# Design review: a minibinder for an Actinomycetes AIG2-like protein

The target was a gamma-glutamylcyclotransferase AIG2-like domain-containing protein from Actinomycetes, possibly a single domain of it: MSELLFSYGTLRQSGVQQALFGRAVPTVADVLPGYRVDVVVITDPEVIAQSGSDRHPILRRGADGDAVDGACLELTPDELAAADAYEVDDYVRVAVTLGSGRNAWVYVAGEDAA

The starting design was a minibinder of 81 residues: MSERGRGREREREMYRFLREMFEFLLGQIDELVYVGRQYDYLKANEGSLSPEERRLYEEYRRILEIYKMAMLFLLRFFPIN

Modelled complex:
């Protein structure tokens, strides 16, 4: 059975897909309502927070009128597990309902999910 | 200027270099698709390759391997979502 993963980042790029999954994954445009992408200025974390590119996109719950544009990837369970293994330290996967009505997974920051 | 300030500046320069490399690899998609298609064709005809085609097959395989290794390294520093 396939799993649906909503991406708002570089998982949409075929180069990333090739590296992680060994194939390009067709994407279908969709939206995630009720969320917004914030940029966190990292001043506490050691290495990354002090760089000139210290902006880190973070998916946060927003107002009912907020939405995030992205794309859905249909992944096998093994491919989804590979993505989880790569994102385990920074993000957790949660279930959402997309603007199309489809149910999908999306990665949010683990510390913000707590 | 403090030692800490110099350390932070070096870290910023390193992160900027890594970001530039990441953006560069992301921008190589047309070339990656071309190499990937050529590799797929050569691999499907592996039993009948001419000497030049065999050389290209090995070269394209190495290019795809290097791209994968470099991309996976860079993805440790940047979120994929």
């Amino acid at each position: 059975m396939s799993e649906l993963l909503f991406s708002y980042g570089t998982l949409r790029q075929s180069g990333v897909q090739q590296a992680l999954f060994g194939r390009a994954v067709p994407t279908v445009a969709d939206v995630l309502p009720g969320y917004r992408v914030d940029v966190v200025v990292i001043t506490d974390p050691e290495v990354i927070a002090q760089s000139g590119s210290d902006r880190h996109p973070i998916l946060r719950r927003g107002a009912d009128g907020d939405a995030v544009d992205g794309a859905c990837l249909e992944l096998t369970p093994d491919e989804l597990a590979a993505a989880d293994a790569y994102e385990v330290d920074d993000y957790v996967r949660v279930a959402v309902t997309l603007g199309s009505g489809r149910n999908a997974w999306v990665y949010v920051a683990g510390e913000d999910a707590a | 200027m403090s030692e800490r300030g110099r350390g932070r500046e070096r870290e910023r320069e390193m992160y900027r270099f890594l970001r530039e490399m990441f953006e560069f690899l992301l921008g190589q998609i047309d070339e990656l698709v071309y190499v990937g298609r050529q590799y797929d064709y050569l691999k499907a005809n592996e039993g009948s390759l001419s000497p030049e085609e065999r050389r290209l097959y090995e070269e394209y395989r190495r290019i795809l391997e290097i791209y994968k290794m470099a991309m996976l390294f860079l993805l440790r520093f940047f979120p994929i979502n």

The site centered on target residues S7 to L20, which ran from a strand through a loop into helical turns, and on a neighboring patch that included Y86, E87, Y91 and Y107. Helix 2 of the starting binder laid Y67, K68, M71, L72 and L75 across a largely nonpolar surface formed by target G15, V16, A19, L20 and Y86. From helix 1, binder I29 met target S14. In the binder's C-terminal tail, P79 rested against target Y91, the backbone of I80 hydrogen-bonded to target T10, L11 and E87, and N81 lay against target Y8 and Y107.

All structures and effects described here came from computation, and none was measured in an experiment. Each candidate carried one mutation and was compared with the parent sequence, meaning the best design up to that point.

## The tail beside target Y91

The first candidate carried P79S, and its predicted effect was negative. In the parent sequence, the proline ring of the binder's tail lay against the aromatic ring of target Y91. The serine variant could not be placed reliably on the target, so its contacts were unknown. Proline offers a nonpolar surface and restricts the backbone, and losing either property could have unsettled the tail. P79 was kept.

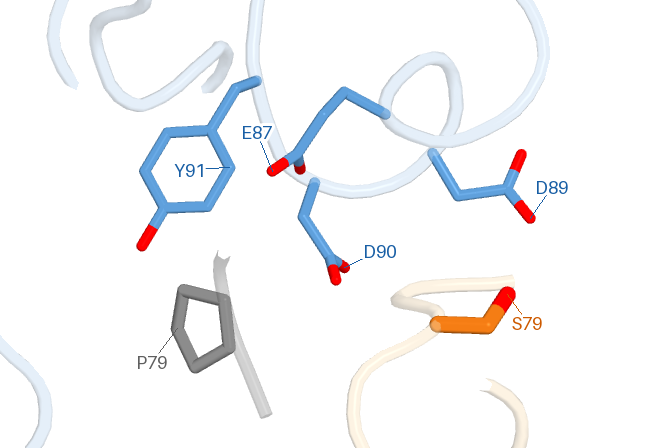
P79S is shown near target E87, D89, D90 and Y91, with the variant laid onto the earlier design's pose, the old side chain gray, the new one orange and the target's residues blue. These views use one predicted model apiece and draw its polar contacts as dashes; only those that persist from model to model count as bonds in the text.

## The helices over target S14 to A19

I29S, in helix 1, was predicted to improve binding by a large margin. The isoleucine had rested against target S14, whereas the serine only grazed target Q13, S14 and G15. The gains appeared elsewhere: binder L32 reached target Q18, and the backbone of binder P79 formed a hydrogen bond to target T10. A plausible reading was that the bulky isoleucine had held the helix off this part of the target, and a small side chain let the binder settle. This candidate became the parent sequence.

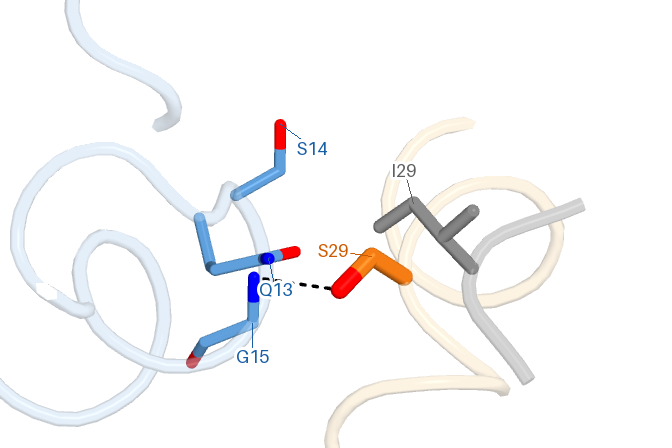
Binder position 29 is shown for I29S, beside target Q13, S14 and G15.

With M71L in helix 2, predicted affinity fell. Leucine touched the same target residues as methionine, V16 and A19, but the surrounding contacts shifted. Binder Y67 lost target G15, while binder V33 picked up target S14 and A24. The flexible, unbranched methionine may have fitted this surface in a way that leucine could not without displacing its neighbors. Similar hydrophobicity was apparently not enough, and M71 stayed.

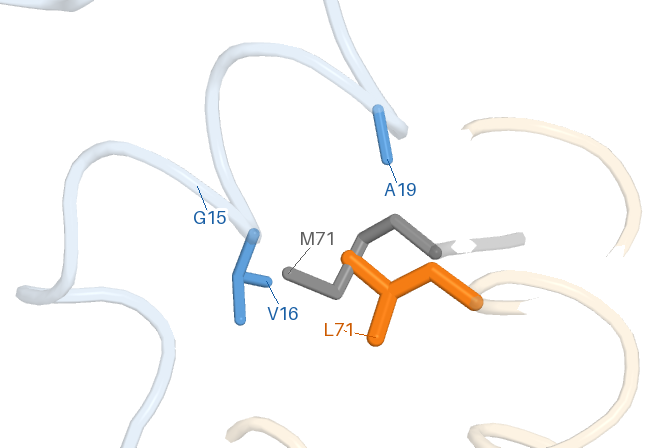
The M71L mutation is drawn with target G15, V16 and A19.

## Along helix 1

F22Y left predicted affinity about where it had been. The binder's phenylalanine had leaned on target T10, and the tyrosine made a hydrogen bond to that residue instead. Meanwhile the tail lost hydrogen bonds from the P79 backbone to target T10 and from N81 to target Y8 and Y91. The new bond may simply have been offset by these losses, and the mutation was not carried forward.

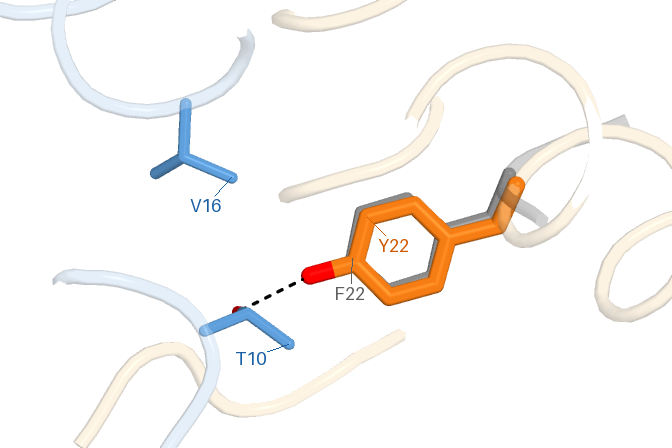
F22Y is shown next to target T10 and V16.

The charge reversal R16E was computed to be roughly neutral. Neither arginine nor glutamate held a steady contact with the target from this helix 1 position, which fitted the indifference to charge. The hydrogen bond from binder N81 to target Y8 was absent in this candidate too, with no evident cost. The parent sequence retained R16.

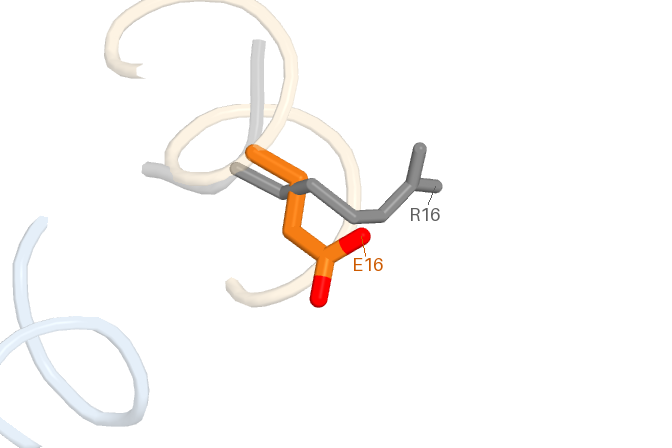
R16E is shown on the binder, with no target residue near enough to draw.

Closer to the binder's N-terminus, R8E also made no appreciable difference to predicted binding. The arginine had lain against target E46 and formed a salt bridge with it, while the glutamate merely brushed target P45. Replacing an attractive charge pair with like charges might have seemed costly. However, salt bridges at the rim of an interface compete with water and often contribute little, which may have been the case here. R8 remained.

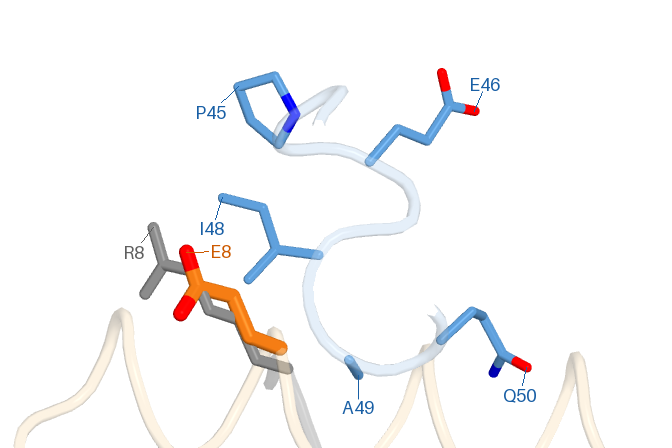
The R8E mutation appears with target P45, E46, I48, A49 and Q50.

## Around target Q18 and out to the periphery

Predicted affinity rose with L32I in helix 1. The leucine had touched target G15 and Q18, and the isoleucine kept only Q18. Around it, binder V33 gained target S14 and A24, and binder L64 joined in against Q18, although binder R76 lost its contact with target Y86. Isoleucine has the same volume as leucine but branches closer to the backbone, and that shape may have let both helices sit better around Q18. The parent sequence now carried I29S and L32I.

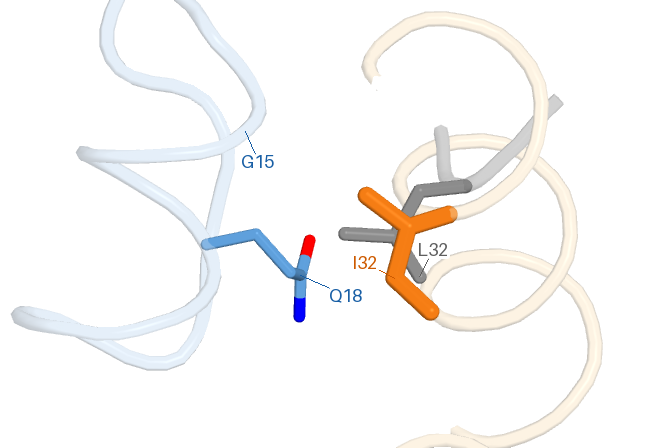
L32I is drawn beside target G15 and Q18.

The Y57M candidate came out level with the new parent sequence in the prediction. This helix 2 position had no lasting contact with the target as either tyrosine or methionine. Exchanging an aromatic ring for a flexible chain therefore seemed to matter little to the interface, and Y57 was left in place.

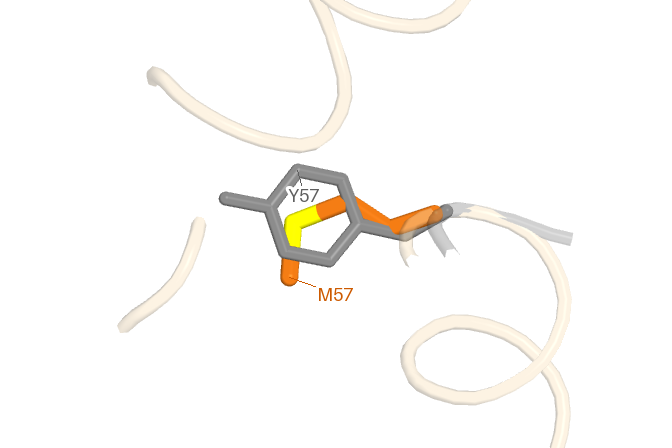
Y57M is shown alone, since no target residue lies close enough to be drawn.

R8K had essentially no predicted effect. In this parent sequence, binder R8 rested against target P45, and the lysine preserved the positive charge but found no steady partner. As with glutamate, giving up the arginine's contact carried no visible penalty, which suggested that this end of helix 1 bore little of the load. The mutation was not adopted.

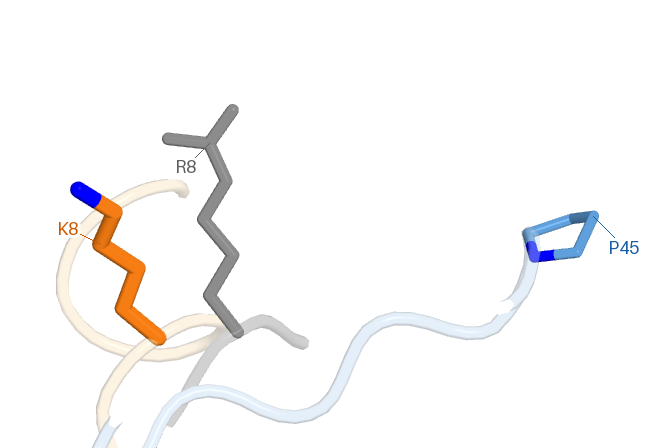
Binder position 8 is shown for R8K, together with target P45.

## The central surface, target Q13 to L20

Y67A, in helix 2, was computed to be unfavorable. The tyrosine had covered target G15, and alanine made no stable contact with the target. Binder L64 also came away from target Q18. Binder R76 gained a hydrogen bond to the backbone of target A85 and a contact with target Y86, but these did not make up the difference. Glycine leaves a flat patch of backbone exposed, and a broad aromatic ring was probably well suited to reach and cover it. Y67 was retained.

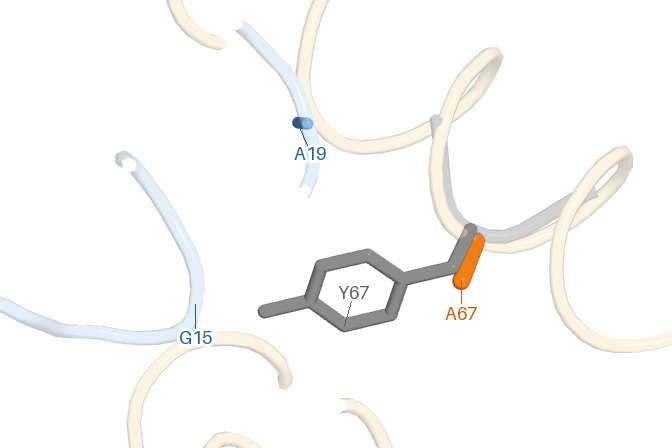
The Y67A mutation is shown with target G15 and A19.

The next candidate, L26A in helix 1, was inferior by the score. Leucine had sat against target Q13, which the alanine hardly reached. New contacts formed between binder F22 and target V16 and, as a hydrogen bond, between the binder I80 backbone and target T10. The likely cost was the loss of nonpolar bulk against Q13, though leucine may also have supported the binder's own fold. The benefit of a smaller residue at position 29 thus did not extend one helical turn back, and L26 stayed.

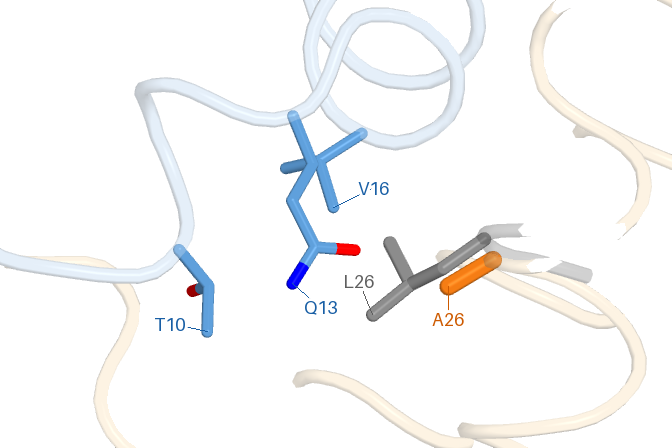
L26A is drawn among target T10, Q13 and V16.

For I32V, the predicted effect was negligible. Valine is one carbon smaller than isoleucine, yet it kept the contact with target Q18. Both residues branch at the beta carbon and the original leucine does not, which supported the inference that shape near the backbone mattered more here than length. With no clear gain from valine, the parent sequence kept I32.

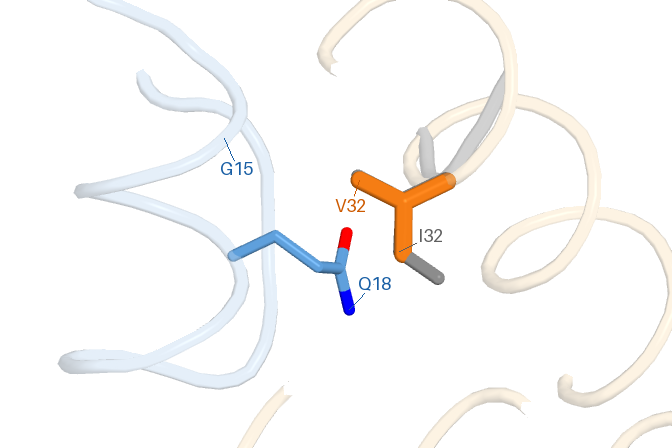
I32V is shown alongside target G15 and Q18.

L75E, in helix 2, was predicted to impair binding severely. The leucine had made a hydrophobic contact with target L20, whereas the glutamate lay against target Y86 instead. The disturbance ran along the helix: binder L72 lost target A19 and L20, and binder L64 lost target Q18. In the tail, I80 gained contacts with target V16 and Y86. Burying a carboxylate against a nonpolar surface is costly because it must shed water without gaining a partner, and the helix probably shifted to avoid this. L75 was kept.

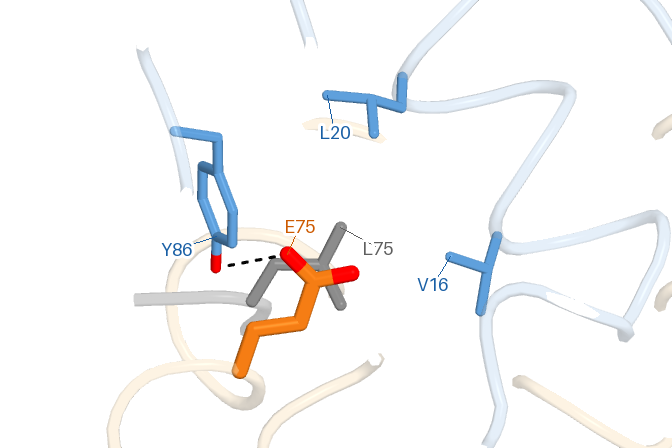
The L75E mutation appears with target V16, L20 and Y86.

Back in helix 1, S29H lowered predicted affinity. In the current parent sequence, the serine formed a hydrogen bond to the backbone of target G15. Histidine lost that bond and made only glancing contact with target S14 and G15. Both the nonpolar isoleucine and the polar histidine had now ranked below serine, so polarity alone did not seem sufficient. The position appeared to suit a small side chain, with the hydroxyl as a possible added benefit, and S29 remained.

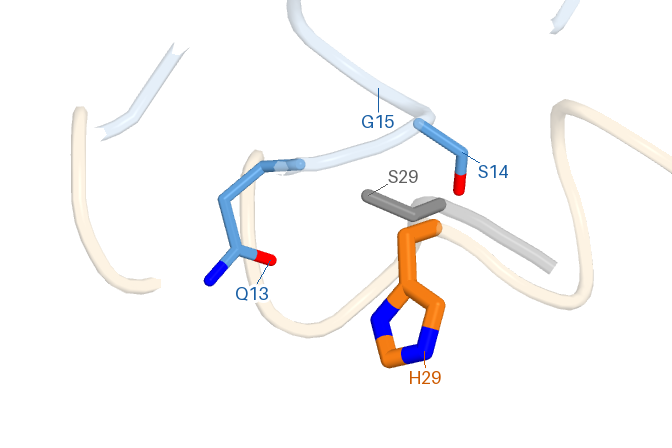
Binder position 29 is shown for S29H, with target Q13, S14 and G15.

## The flanks of helix 2 and the rim at target P45

R62E was neither favorable nor unfavorable in the computation. This helix 2 residue had no persistent contact with the target before or after the mutation. Like position 16, it tolerated a reversal of charge, presumably because it lay outside the interface. The parent sequence was unchanged.

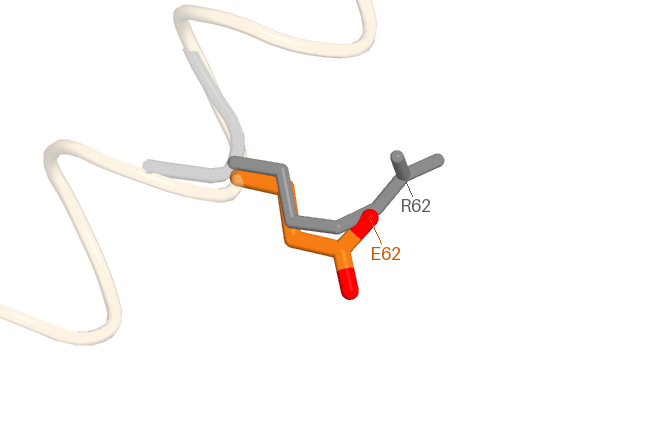
R62E is shown on the binder, without any target residue in drawing range.

Predicted affinity held steady with F77Y. Although the position lay between binder L75 and the tail in sequence, neither aromatic ring engaged the target consistently. The added hydroxyl found no regular partner there, and F77 was retained.

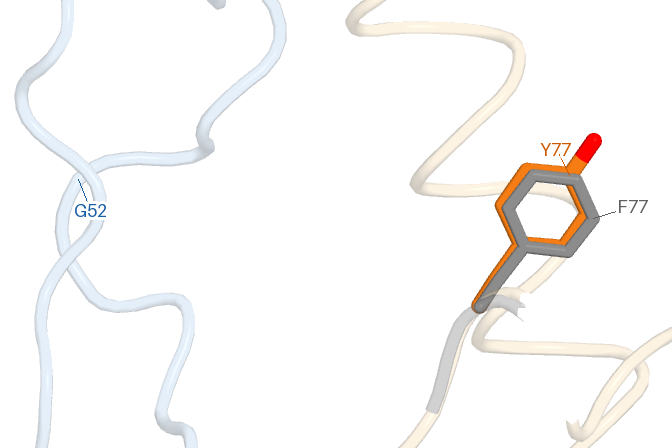
F77Y is drawn with target G52.

The R8M candidate was about equal to the parent sequence by the score. Methionine touched target P45, as the arginine had, and also target E46. Binder R4 formed a salt bridge with E46, while binder R76 gained a hydrogen bond to the backbone of target A85 and a contact with target Y86. The contacts did not explain why these additions brought no benefit, but the result matched those of the other mutations at position 8. R8 was kept.

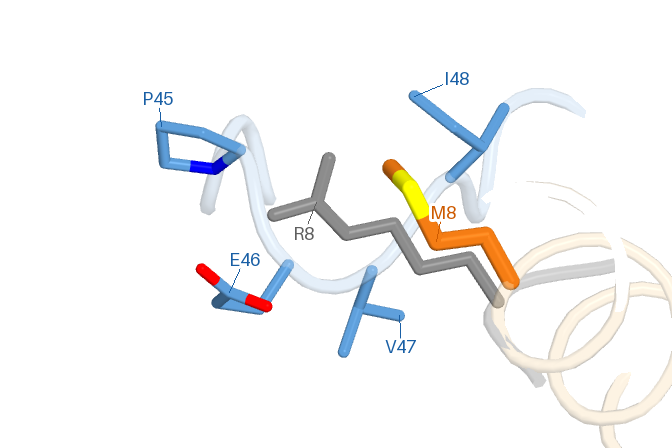
The R8M mutation is shown beside target P45, E46, V47 and I48.

## The interface as a whole

The best design carried I29S and L32I: MSERGRGREREREMYRFLREMFEFLLGQSDEIVYVGRQYDYLKANEGSLSPEERRLYEEYRRILEIYKMAMLFLLRFFPIN

It was far superior to the starting design by the score, and its interface was predicted with confidence. Besides the central contacts, helix 1 placed Y15 against target G52 and S53 and formed a salt bridge from R19 to target D54. In the tail, the backbones of I80 and N81 paired with the target backbone from Y8 to L11, and N81 also hydrogen-bonded to target Y8 and Y91. Binder Y15, R19, I80 and N81 were never mutated, so their importance was inferred from the modelled structure alone.

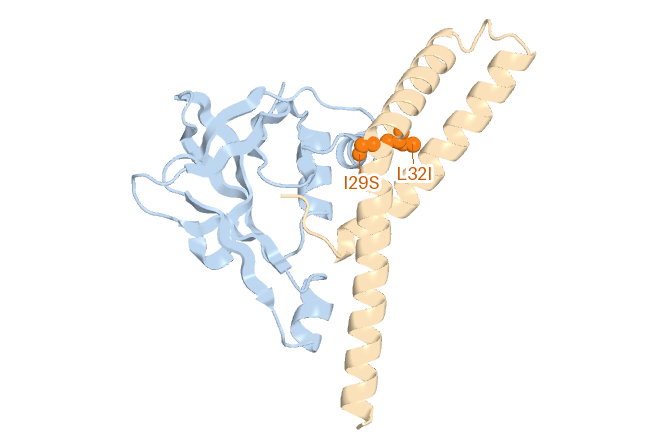
The whole final complex is shown with the target in pale blue, the binder in pale orange and the side chains that differ from the start as orange spheres.

The predictions favored a binder whose helix 2 presented a hydrophobic face to target G15, V16, A19 and L20, with a tyrosine ring at position 67, a flexible methionine at 71 and leucine at 75, next to L72. On helix 1 they favored leucine at 26 against target Q13, a small serine at 29 by the backbone of target G15, and a beta-branched isoleucine or valine at 32 against target Q18. In the tail, they preferred proline at 79 beside target Y91, just ahead of the backbone hydrogen bonds.

The change most clearly to avoid was a negative charge at binder position 75. The predictions also disfavored a bulky residue at 29, alanine at 26 or 67, leucine at 71 and serine at 79. They were indifferent to tyrosine at 22 and to the mutations tried at 8, 16, 57, 62 and 77, which made those the likeliest positions to tolerate changes made for other purposes.